Nanobody recognition of a ubiquitin-related modifier 1 homolog

A leucine on a short helix, its greasy side chain set just beyond a run of acidic and polar residues, was the most distinctive feature of this site. The target was the ubiquitin-related modifier 1 homolog from Aculeata, and the binder was a nanobody of 118 residues. Nothing was tested at the bench: all structures and effects on binding were predictions of a model.

Target sequence: MSIESSSVPVIIEFGGGAELLFDKKKKHSVDLPGNEWTIQKLLFWIKDNLLKERPELFMQGDTVRPGILVLVNDTDWELLGESNYNINSGDTILFISTLHGG

Starting nanobody: EVQLVESGGGLVQPGGSLRLSCAASGYDVDDGDNGWYRQAPGKGREFVAAISISGNPNYADSVKGRFTISRDNSKNTVYLQMNSLRAEDTAVYYCAALVPDSRRSLYWGQGTQVTVSS

In silico complex, binder last:
Amino acid sequence: MSIESSSVPVIIEFGGGAELLFDKKKKHSVDLPGNEWTIQKLLFWIKDNLLKERPELFMQGDTVRPGILVLVNDTDWELLGESNYNINSGDTILFISTLHGG
Amino acid sequence: EVQLVESGGGLVQPGGSLRLSCAASGYDVDDGDNGWYRQAPGKGREFVAAISISGNPNYADSVKGRFTISRDNSKNTVYLQMNSLRAEDTAVYYCAALVPDSRRSLYWGQGTQVTVSS
Repeated sequence: MSIESSSVPVIIEFGGGAELLFDKKKKHSVDLPGNEWTIQKLLFWIKDNLLKERPELFMQGDTVRPGILVLVNDTDWELLGESNYNINSGDTILFISTLHGG
Repeated sequence: EVQLVESGGGLVQPGGSLRLSCAASGYDVDDGDNGWYRQAPGKGREFVAAISISGNPNYADSVKGRFTISRDNSKNTVYLQMNSLRAEDTAVYYCAALVPDSRRSLYWGQGTQVTVSS
């Protein structure tokens, strides 16, 4: 008898310099283990599984650091309920840093 | 002034269809993200559908395959085509927009009632 597990396939993308926190890798095709994923849960998963720098460079508390925009399939997450958005299979979630070094 | 005015709600039998319209003014619908929320009696406001500036839609799981969001830029109007309606779709439906004006504000319409009842 084997244990069958569900997963939610997504594409996670980083831009505007945010990819520097992830070894300059812009696109990550991942299968999120289990089900019932919100963006808040995804942020902690990204922190634990993808992030290569100190967490405060990407997150503030349970949300993104100020200056990071979040798009779900090109729609600003603010219209979708922000960190409470329920992630669907096949979603593309894009994190864009808008801060510049000068 | 940004204004959103919904229409097209009504009483419909289960399995029926309705098309909701959201007439927008004060911005161009292809220059913002537009969407629909709904609120059933005694429940919180629930995301239904959105269409991005680039025309990409997002849907709540509960409506995928039954509802279609679209827009007509020439009429400055956003639509929600609702097919295969069920009793649980009964709610007040609200148009919403995220407009990239100087305040980057989220705007709401007044709502239109949809009642699915035999």

Residues are numbered sequentially along each chain, not by an antibody convention. The leucine was target Leu79, flanked in its helix by Glu78 and Leu80 and preceded by a loop running from Asn73 to Asp76. The nanobody met this surface with its three variable loops, CDR1 to CDR3, and with framework residues Tyr37 and Phe47. Each variant was made by replacements in the running best, initially the starting design, and compared with it.

(1) The Asn56Ser and Tyr59Asp variant's affinity was estimated to be close to that of the running best. In CDR2, Asn56 had hydrogen-bonded to target Asp74, and the backbone of Tyr59 to target Asn88. Both new residues only grazed the target, which suggested that neither bond was essential. The starting design was retained.

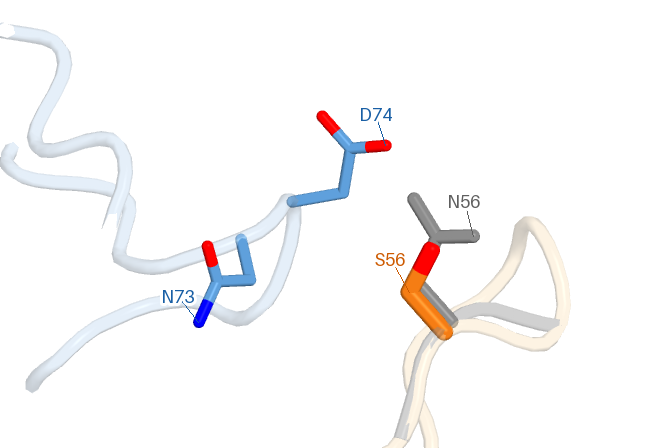
Asn56Ser beside target Asn73 and Asp74, with the old side chain in gray, the new one in orange and target residues in blue. Dashes in these pictures mark polar contacts in a single prediction; the text counts only contacts that most of the models share.

(2) In terms of predicted binding, Gly35Glu with Ala96Thr was a long step backward. Gly35 in CDR1 and Ala96 in CDR3 had both lain at the margin of target Leu79, and the variant could not be placed reliably on the target. A carboxylate and a hydroxyl may have been poor neighbors for a leucine, though their effects were not separated.

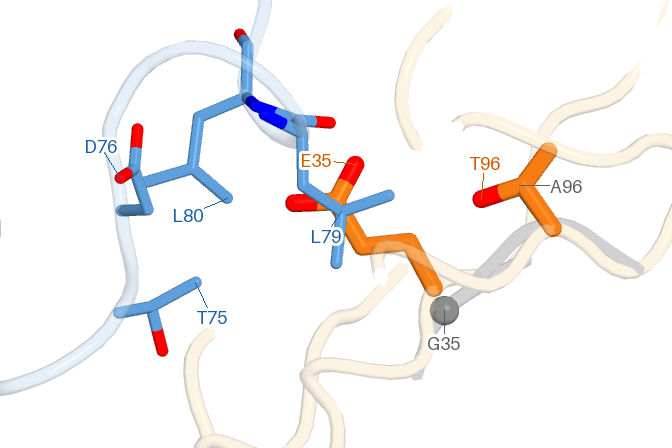
Gly35Glu and Ala96Thr laid onto the earlier pose, with target Thr75, Asp76, Leu79 and Leu80.

(3) For Ser54Thr, the predicted outcome was essentially no change in affinity. Serine and threonine at this CDR2 position both hydrogen-bonded to target Asp74. The hydroxyl suited to a carboxylate was preserved, and the added methyl group brought no evident benefit, so the replacement was not kept.

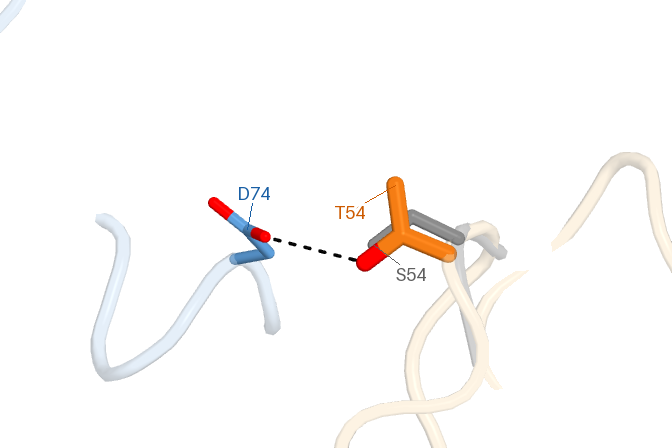
Ser54Thr beside target Asp74.

(4) Put simply, Leu98Ile was expected to make the binder stick far less tightly. Leu98 in CDR3 had rested against target Asp76 and Glu78; with isoleucine, no dependable complex emerged. The two side chains are isomers, so shape was the likely cause, as isoleucine branches closer to the backbone.

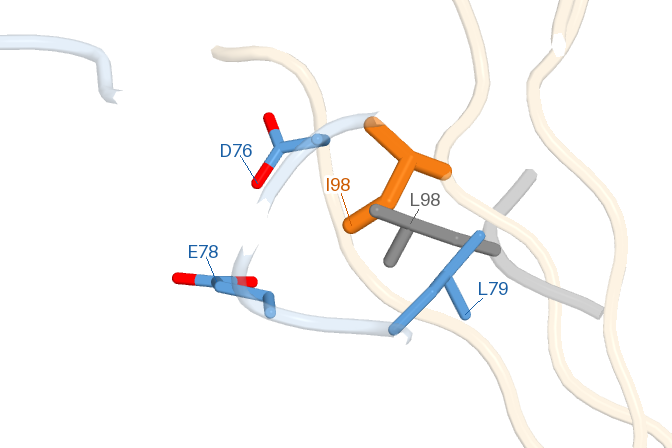
Leu98Ile with target Asp76, Glu78 and Leu79.

(5) The Gly35Arg variant's affinity was estimated to be far below that of the running best. Glycine had only skirted target Leu79, and arginine left the binding mode unresolved. Both charges had now fared badly here, this one with no accompanying replacement, which suggested a lack of room for a long, charged side chain.

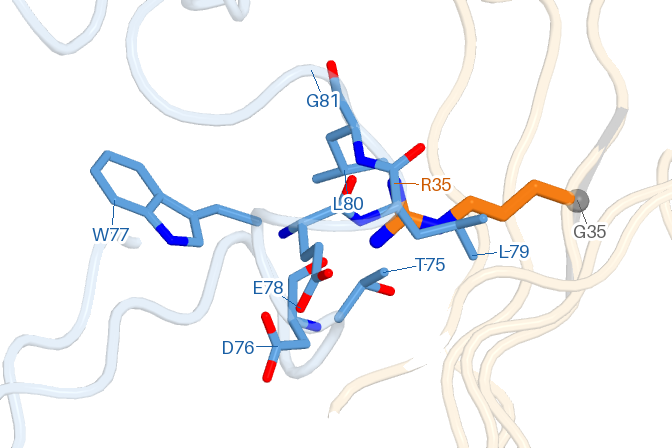
Gly35Arg laid onto the earlier pose, with target residues Thr75 through Gly81.

(6) As modelled, Asp33Gln with Asn34Met was a major setback for binding. In CDR1, Asp33 had lain against target Thr75 and hydrogen-bonded to the backbone of Asp76, while Asn34 had brushed Leu79. The variant had no trustworthy docked position. Disruption of the short-range backbone bond was a plausible cause, but the methionine could also have been responsible.

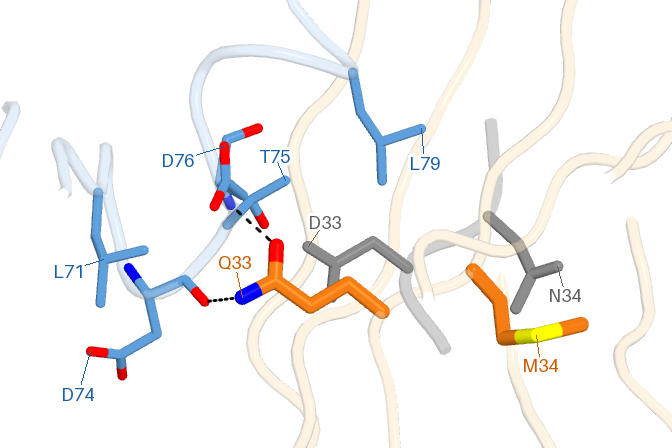
Asp33Gln and Asn34Met with target Leu71, Asp74, Thr75, Asp76 and Leu79.

(7) Ala96Val gave a predicted gain of affinity. Alanine had scarcely reached target Leu79, whereas valine settled against it, apparently filling a small nonpolar gap. Elsewhere, binder Leu106 came to rest on target Glu78, and binder Ala50 lost its contact with Leu79. Threonine has a similar shape, but its earlier pairing with Gly35Glu prevented a fair comparison. This variant became the running best.

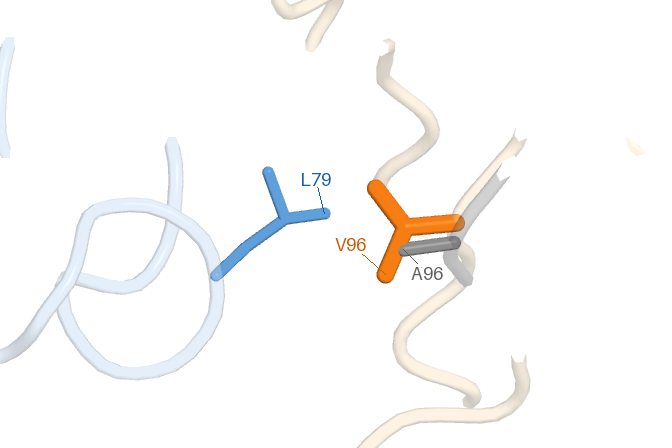
Ala96Val beside target Leu79.

(8) Ser52Asp with Asn58Arg was predicted to loosen the binder's hold greatly. In CDR2, Ser52 had sat against target Asp74 and Thr75. Asn58 had hydrogen-bonded to Asn73, Thr75 and the backbone of Val72, while touching Leu80. No reliable complex was found for the variant. Aspartate may have repelled Asp74, and arginine was unlikely to reproduce the bonds of a compact amide.

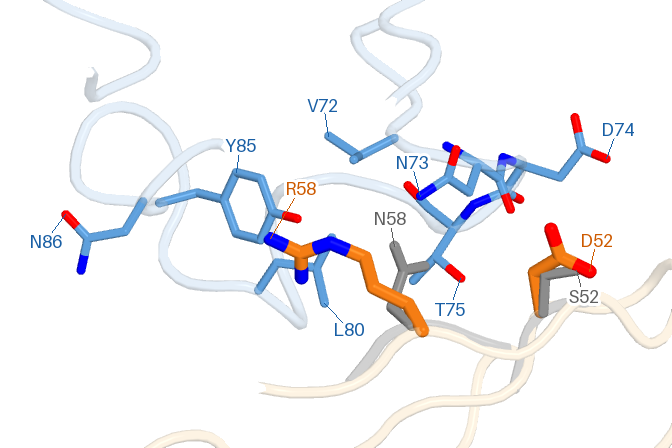
Ser52Asp and Asn58Arg laid onto the earlier pose, with target Val72 through Thr75, Leu80, Tyr85 and Asn86.

(9) The affinity of the Ile53Arg and Ser102Tyr variant was estimated to be near that of the running best. Neither position 53 in CDR2 nor position 102 in CDR3 made lasting contact with the target, before or after. This probably explained why such large chemical changes mattered so little. Neither was kept.

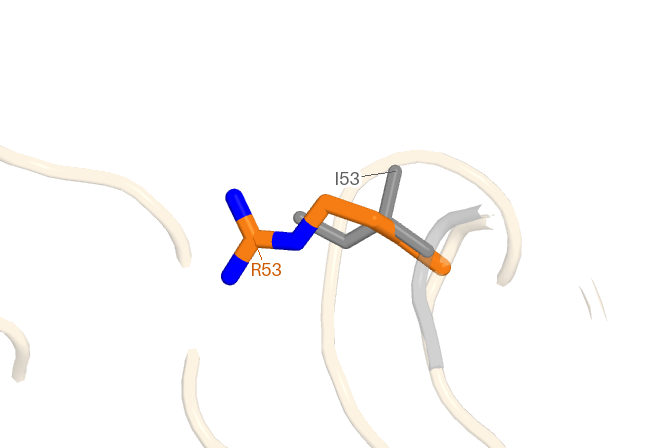
Ile53Arg, with no target residue close enough to be drawn.

(10) For predicted binding, Ser52Tyr with Asn58Phe was a large step back from the running best. The fit of Ser52 against target Asp74 and Thr75, and the hydrogen bonds of Asn58, gave way to an uncertain binding mode. Phenylalanine has no side-chain donor or acceptor, and tyrosine may have crowded the target loop. As in variant 8, the harm could not be assigned to one position.

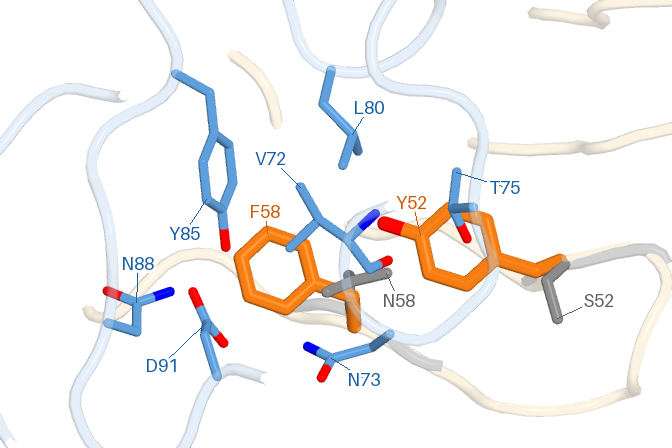
Ser52Tyr and Asn58Phe laid onto the earlier pose, with target Val72, Asn73, Thr75, Leu80, Tyr85, Asn88 and Asp91.

(11) For Asn34Tyr with Val96Met, the predicted outcome was a severe loss of affinity. Asn34 had been at the fringe of target Leu79 and Val96 directly against it, and the variant could not be docked with confidence. Both replacements added bulk, perhaps more than the space around the leucine or within the nanobody allowed.

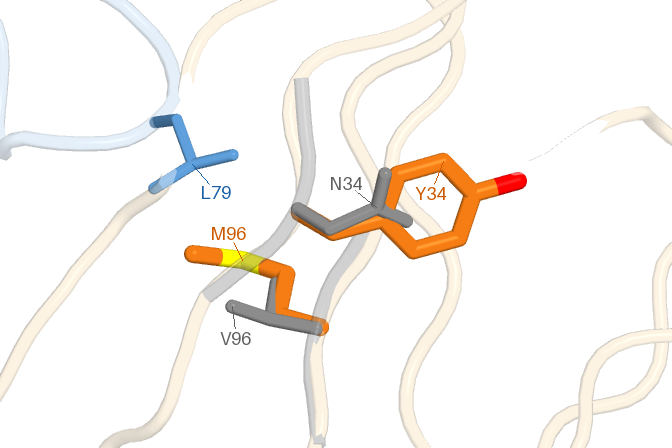
Asn34Tyr and Val96Met laid onto the earlier pose, with target Leu79.

(12) In plain terms, Ser54Thr with Tyr59Thr was expected to make the binder stick more tightly. Position 54 kept its hydrogen bond to target Asp74 and position 59 its backbone bond to Asn88, while binder Leu106 left Glu78. These contacts did not explain the gain. Ser54Thr alone had been neutral in an earlier background, which hinted at position 59 or the combination. Both replacements entered the running best.

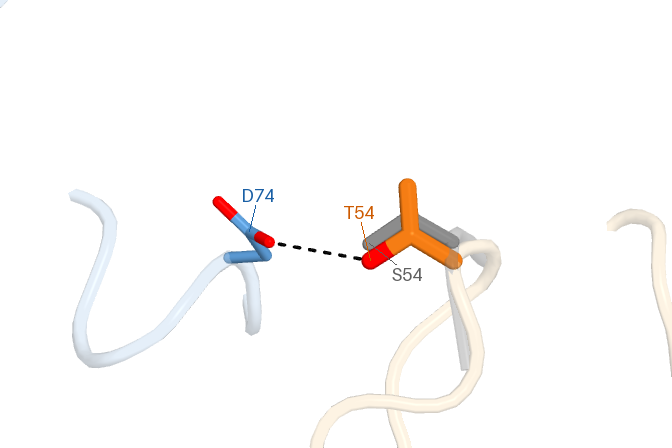
Ser54Thr next to target Asp74.

(13) The Arg104Lys variant's affinity was estimated to be about that of the running best. Arg104 in CDR3 had formed salt bridges with target Asp76 and Glu78 in the starting design, but no longer held either steadily. Lysine paired with Asp76, and binder Leu106 returned to Glu78. The ion pair may have been too exposed to water to add much, and arginine was retained.

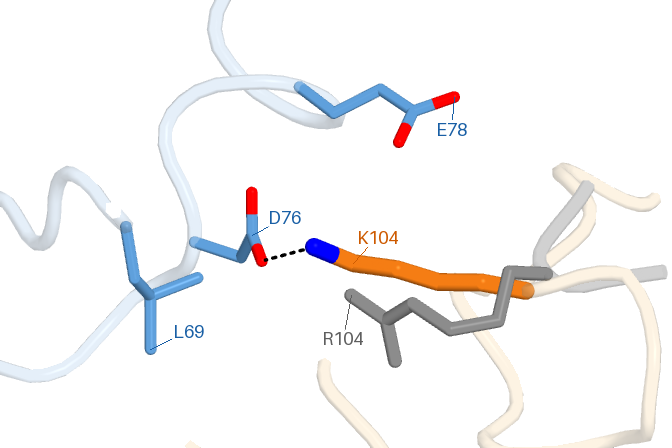
Arg104Lys with target Leu69, Asp76 and Glu78.

(14) In terms of modelled binding, Ile51Tyr with Pro57Tyr was a steep decline. These CDR2 residues had only lightly touched target Thr75 and Asn73, respectively, yet the variant lacked a credible bound position. The aromatic rings may have collided with the target or distorted the loop that presented Asn58.

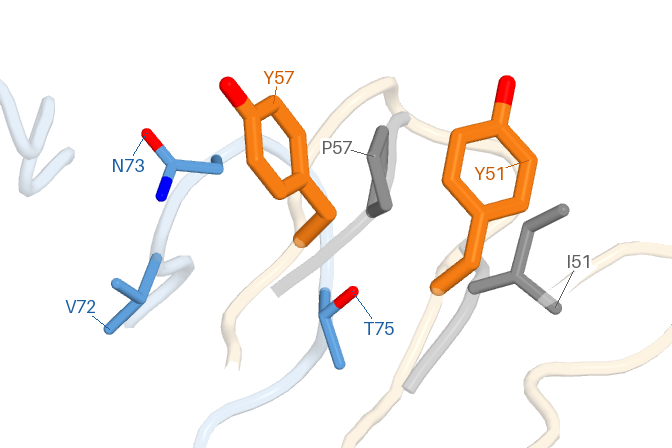
Ile51Tyr and Pro57Tyr laid onto the earlier pose, with target Val72, Asn73 and Thr75.

(15) Thr54Ser with Pro57Thr produced no appreciable change in predicted affinity. Serine maintained the hydrogen bond to target Asp74, threonine grazed Asn73 as proline had, and binder Leu106 regained contact with Glu78. Proline thus seemed dispensable, and either hydroxyl residue appeared adequate at position 54. The running best was unchanged.

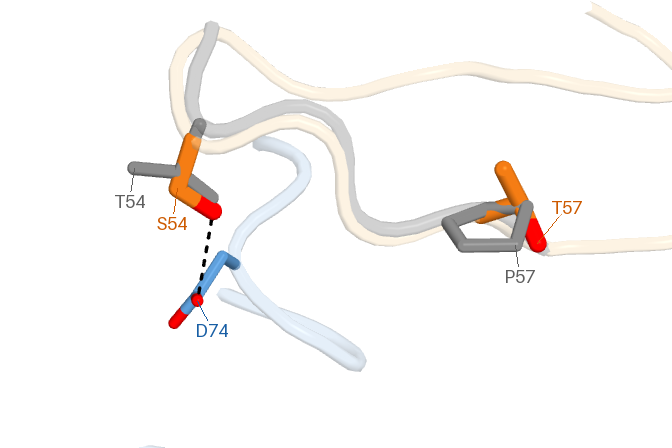
Thr54Ser and Pro57Thr with target Asp74.

(16) Ser52Ala with Pro57Thr was predicted to tighten the binder's hold. Alanine lay against target Asp74 and Thr75 as serine had, position 57 stayed at the edge of Asn73, and binder Thr54 now pressed against Asp74. Shedding a hydroxyl that had no hydrogen bond to the target may have allowed a closer fit. Pro57Thr had brought no gain in variant 15, which pointed toward the alanine without isolating it. Both were carried forward.

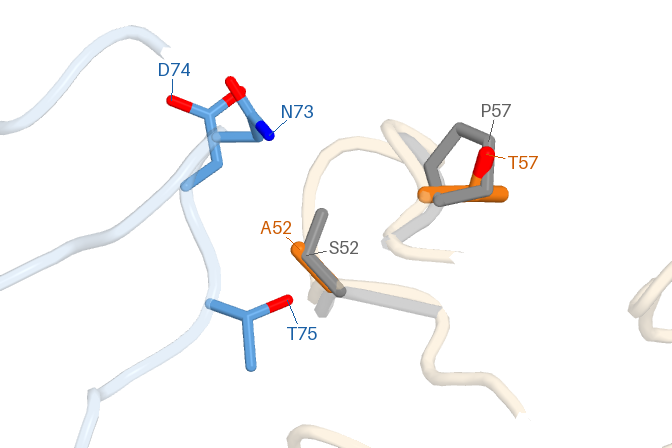
Ser52Ala and Pro57Thr with target Asn73, Asp74 and Thr75.

(17) The Arg103Gly and Arg104Lys variant's affinity was estimated to be similar to that of the running best. Position 103 in CDR3 stayed clear of the target. Arg104 had just brushed target Glu78, whereas lysine formed a salt bridge with Asp76. Again the ion pair came with no evident gain, and neither replacement was kept.

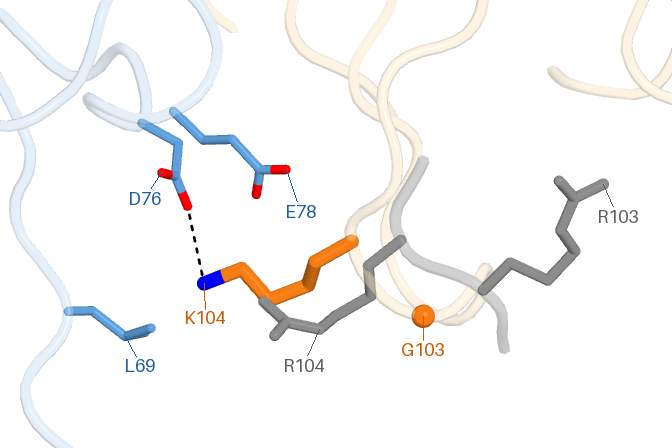
Arg103Gly and Arg104Lys with target Leu69, Asp76 and Glu78.

(18) For computed binding, Leu98Trp with Arg104Lys was a step backward. Tryptophan kept leucine's contacts with target Asp76 and Glu78, reached Leu79 and hydrogen-bonded to Glu78, as did binder Ser105. Lys104 lost touch with the target. Since Arg104Lys had been neutral before, tryptophan was the likelier cause. The added contacts did not account for the loss, although the large ring may have strained the fit.

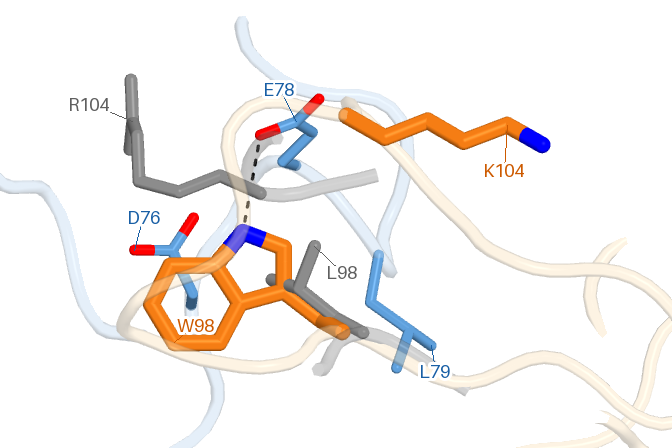
Leu98Trp and Arg104Lys with target Asp76, Glu78 and Leu79.

(19) For Ser102Tyr with Arg104Lys, predicted affinity was roughly unchanged. Position 102 remained away from the target, and lysine merely skimmed target Glu78, as arginine had. This stretch of CDR3 again appeared peripheral, and the running best stood.

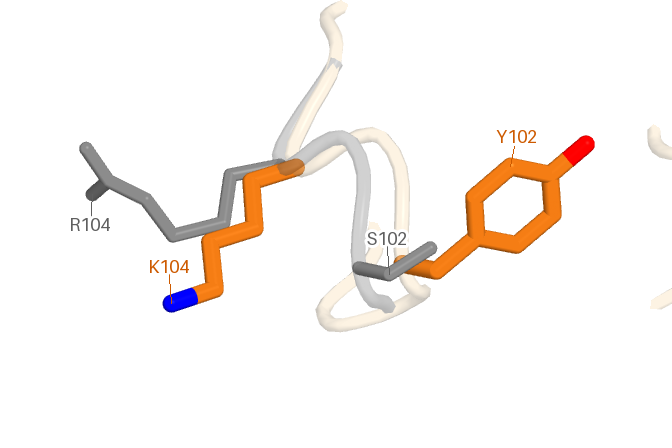
Ser102Tyr and Arg104Lys, with no target residue near enough to be drawn.

The best design overall was variant 16, which carried Ser52Ala, Ser54Thr, Pro57Thr, Tyr59Thr and Ala96Val. Its predicted binding was far better than that of the starting design, and its interface was modelled with confidence.

Final nanobody: EVQLVESGGGLVQPGGSLRLSCAASGYDVDDGDNGWYRQAPGKGREFVAAIAITGNTNTADSVKGRFTISRDNSKNTVYLQMNSLRAEDTAVYYCVALVPDSRRSLYWGQGTQVTVSS

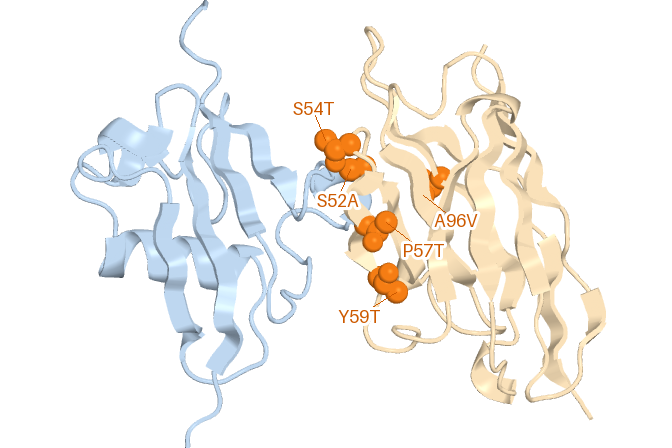
The final complex, with the target in pale blue, the binder in pale orange and side chains differing from the start as orange spheres.

Around the target's helix, the predictions favored closely fitted nonpolar side chains. Binder Val96 met Leu79 and was the only replacement to improve predicted binding by itself. Leu98 covered Asp76 and Glu78, Leu106 lay against Glu78 and Leu79, and Phe47 met Leu80, while Tyr37 hydrogen-bonded to the backbone of Leu79.

Along the target's polar loop, the predictions favored compact residues. These were binder Ala52 against Asp74 and Thr75, a hydroxyl at position 54 for Asp74, Asp33 for the backbone of Asp76, and Asn58 for Val72, Asn73 and Thr75. Asn56 bonded to the backbone of Asn73, though its position had earlier seemed tolerant. Threonines at 57 and 59 arrived with predicted gains, but their own roles were unresolved.

The predictions argued against a long, charged residue at binder position 35 and against isoleucine or, probably, tryptophan at 98. On the evidence of paired replacements only, they also disfavored larger side chains at 33, 34, 51, 52 and 58, tyrosine at 57 and methionine at 96. Changes at 53 and 102 to 104 offered little, even when a salt bridge formed. Despite the acidity of the site, the predictions favored close fit over added charge or bulk.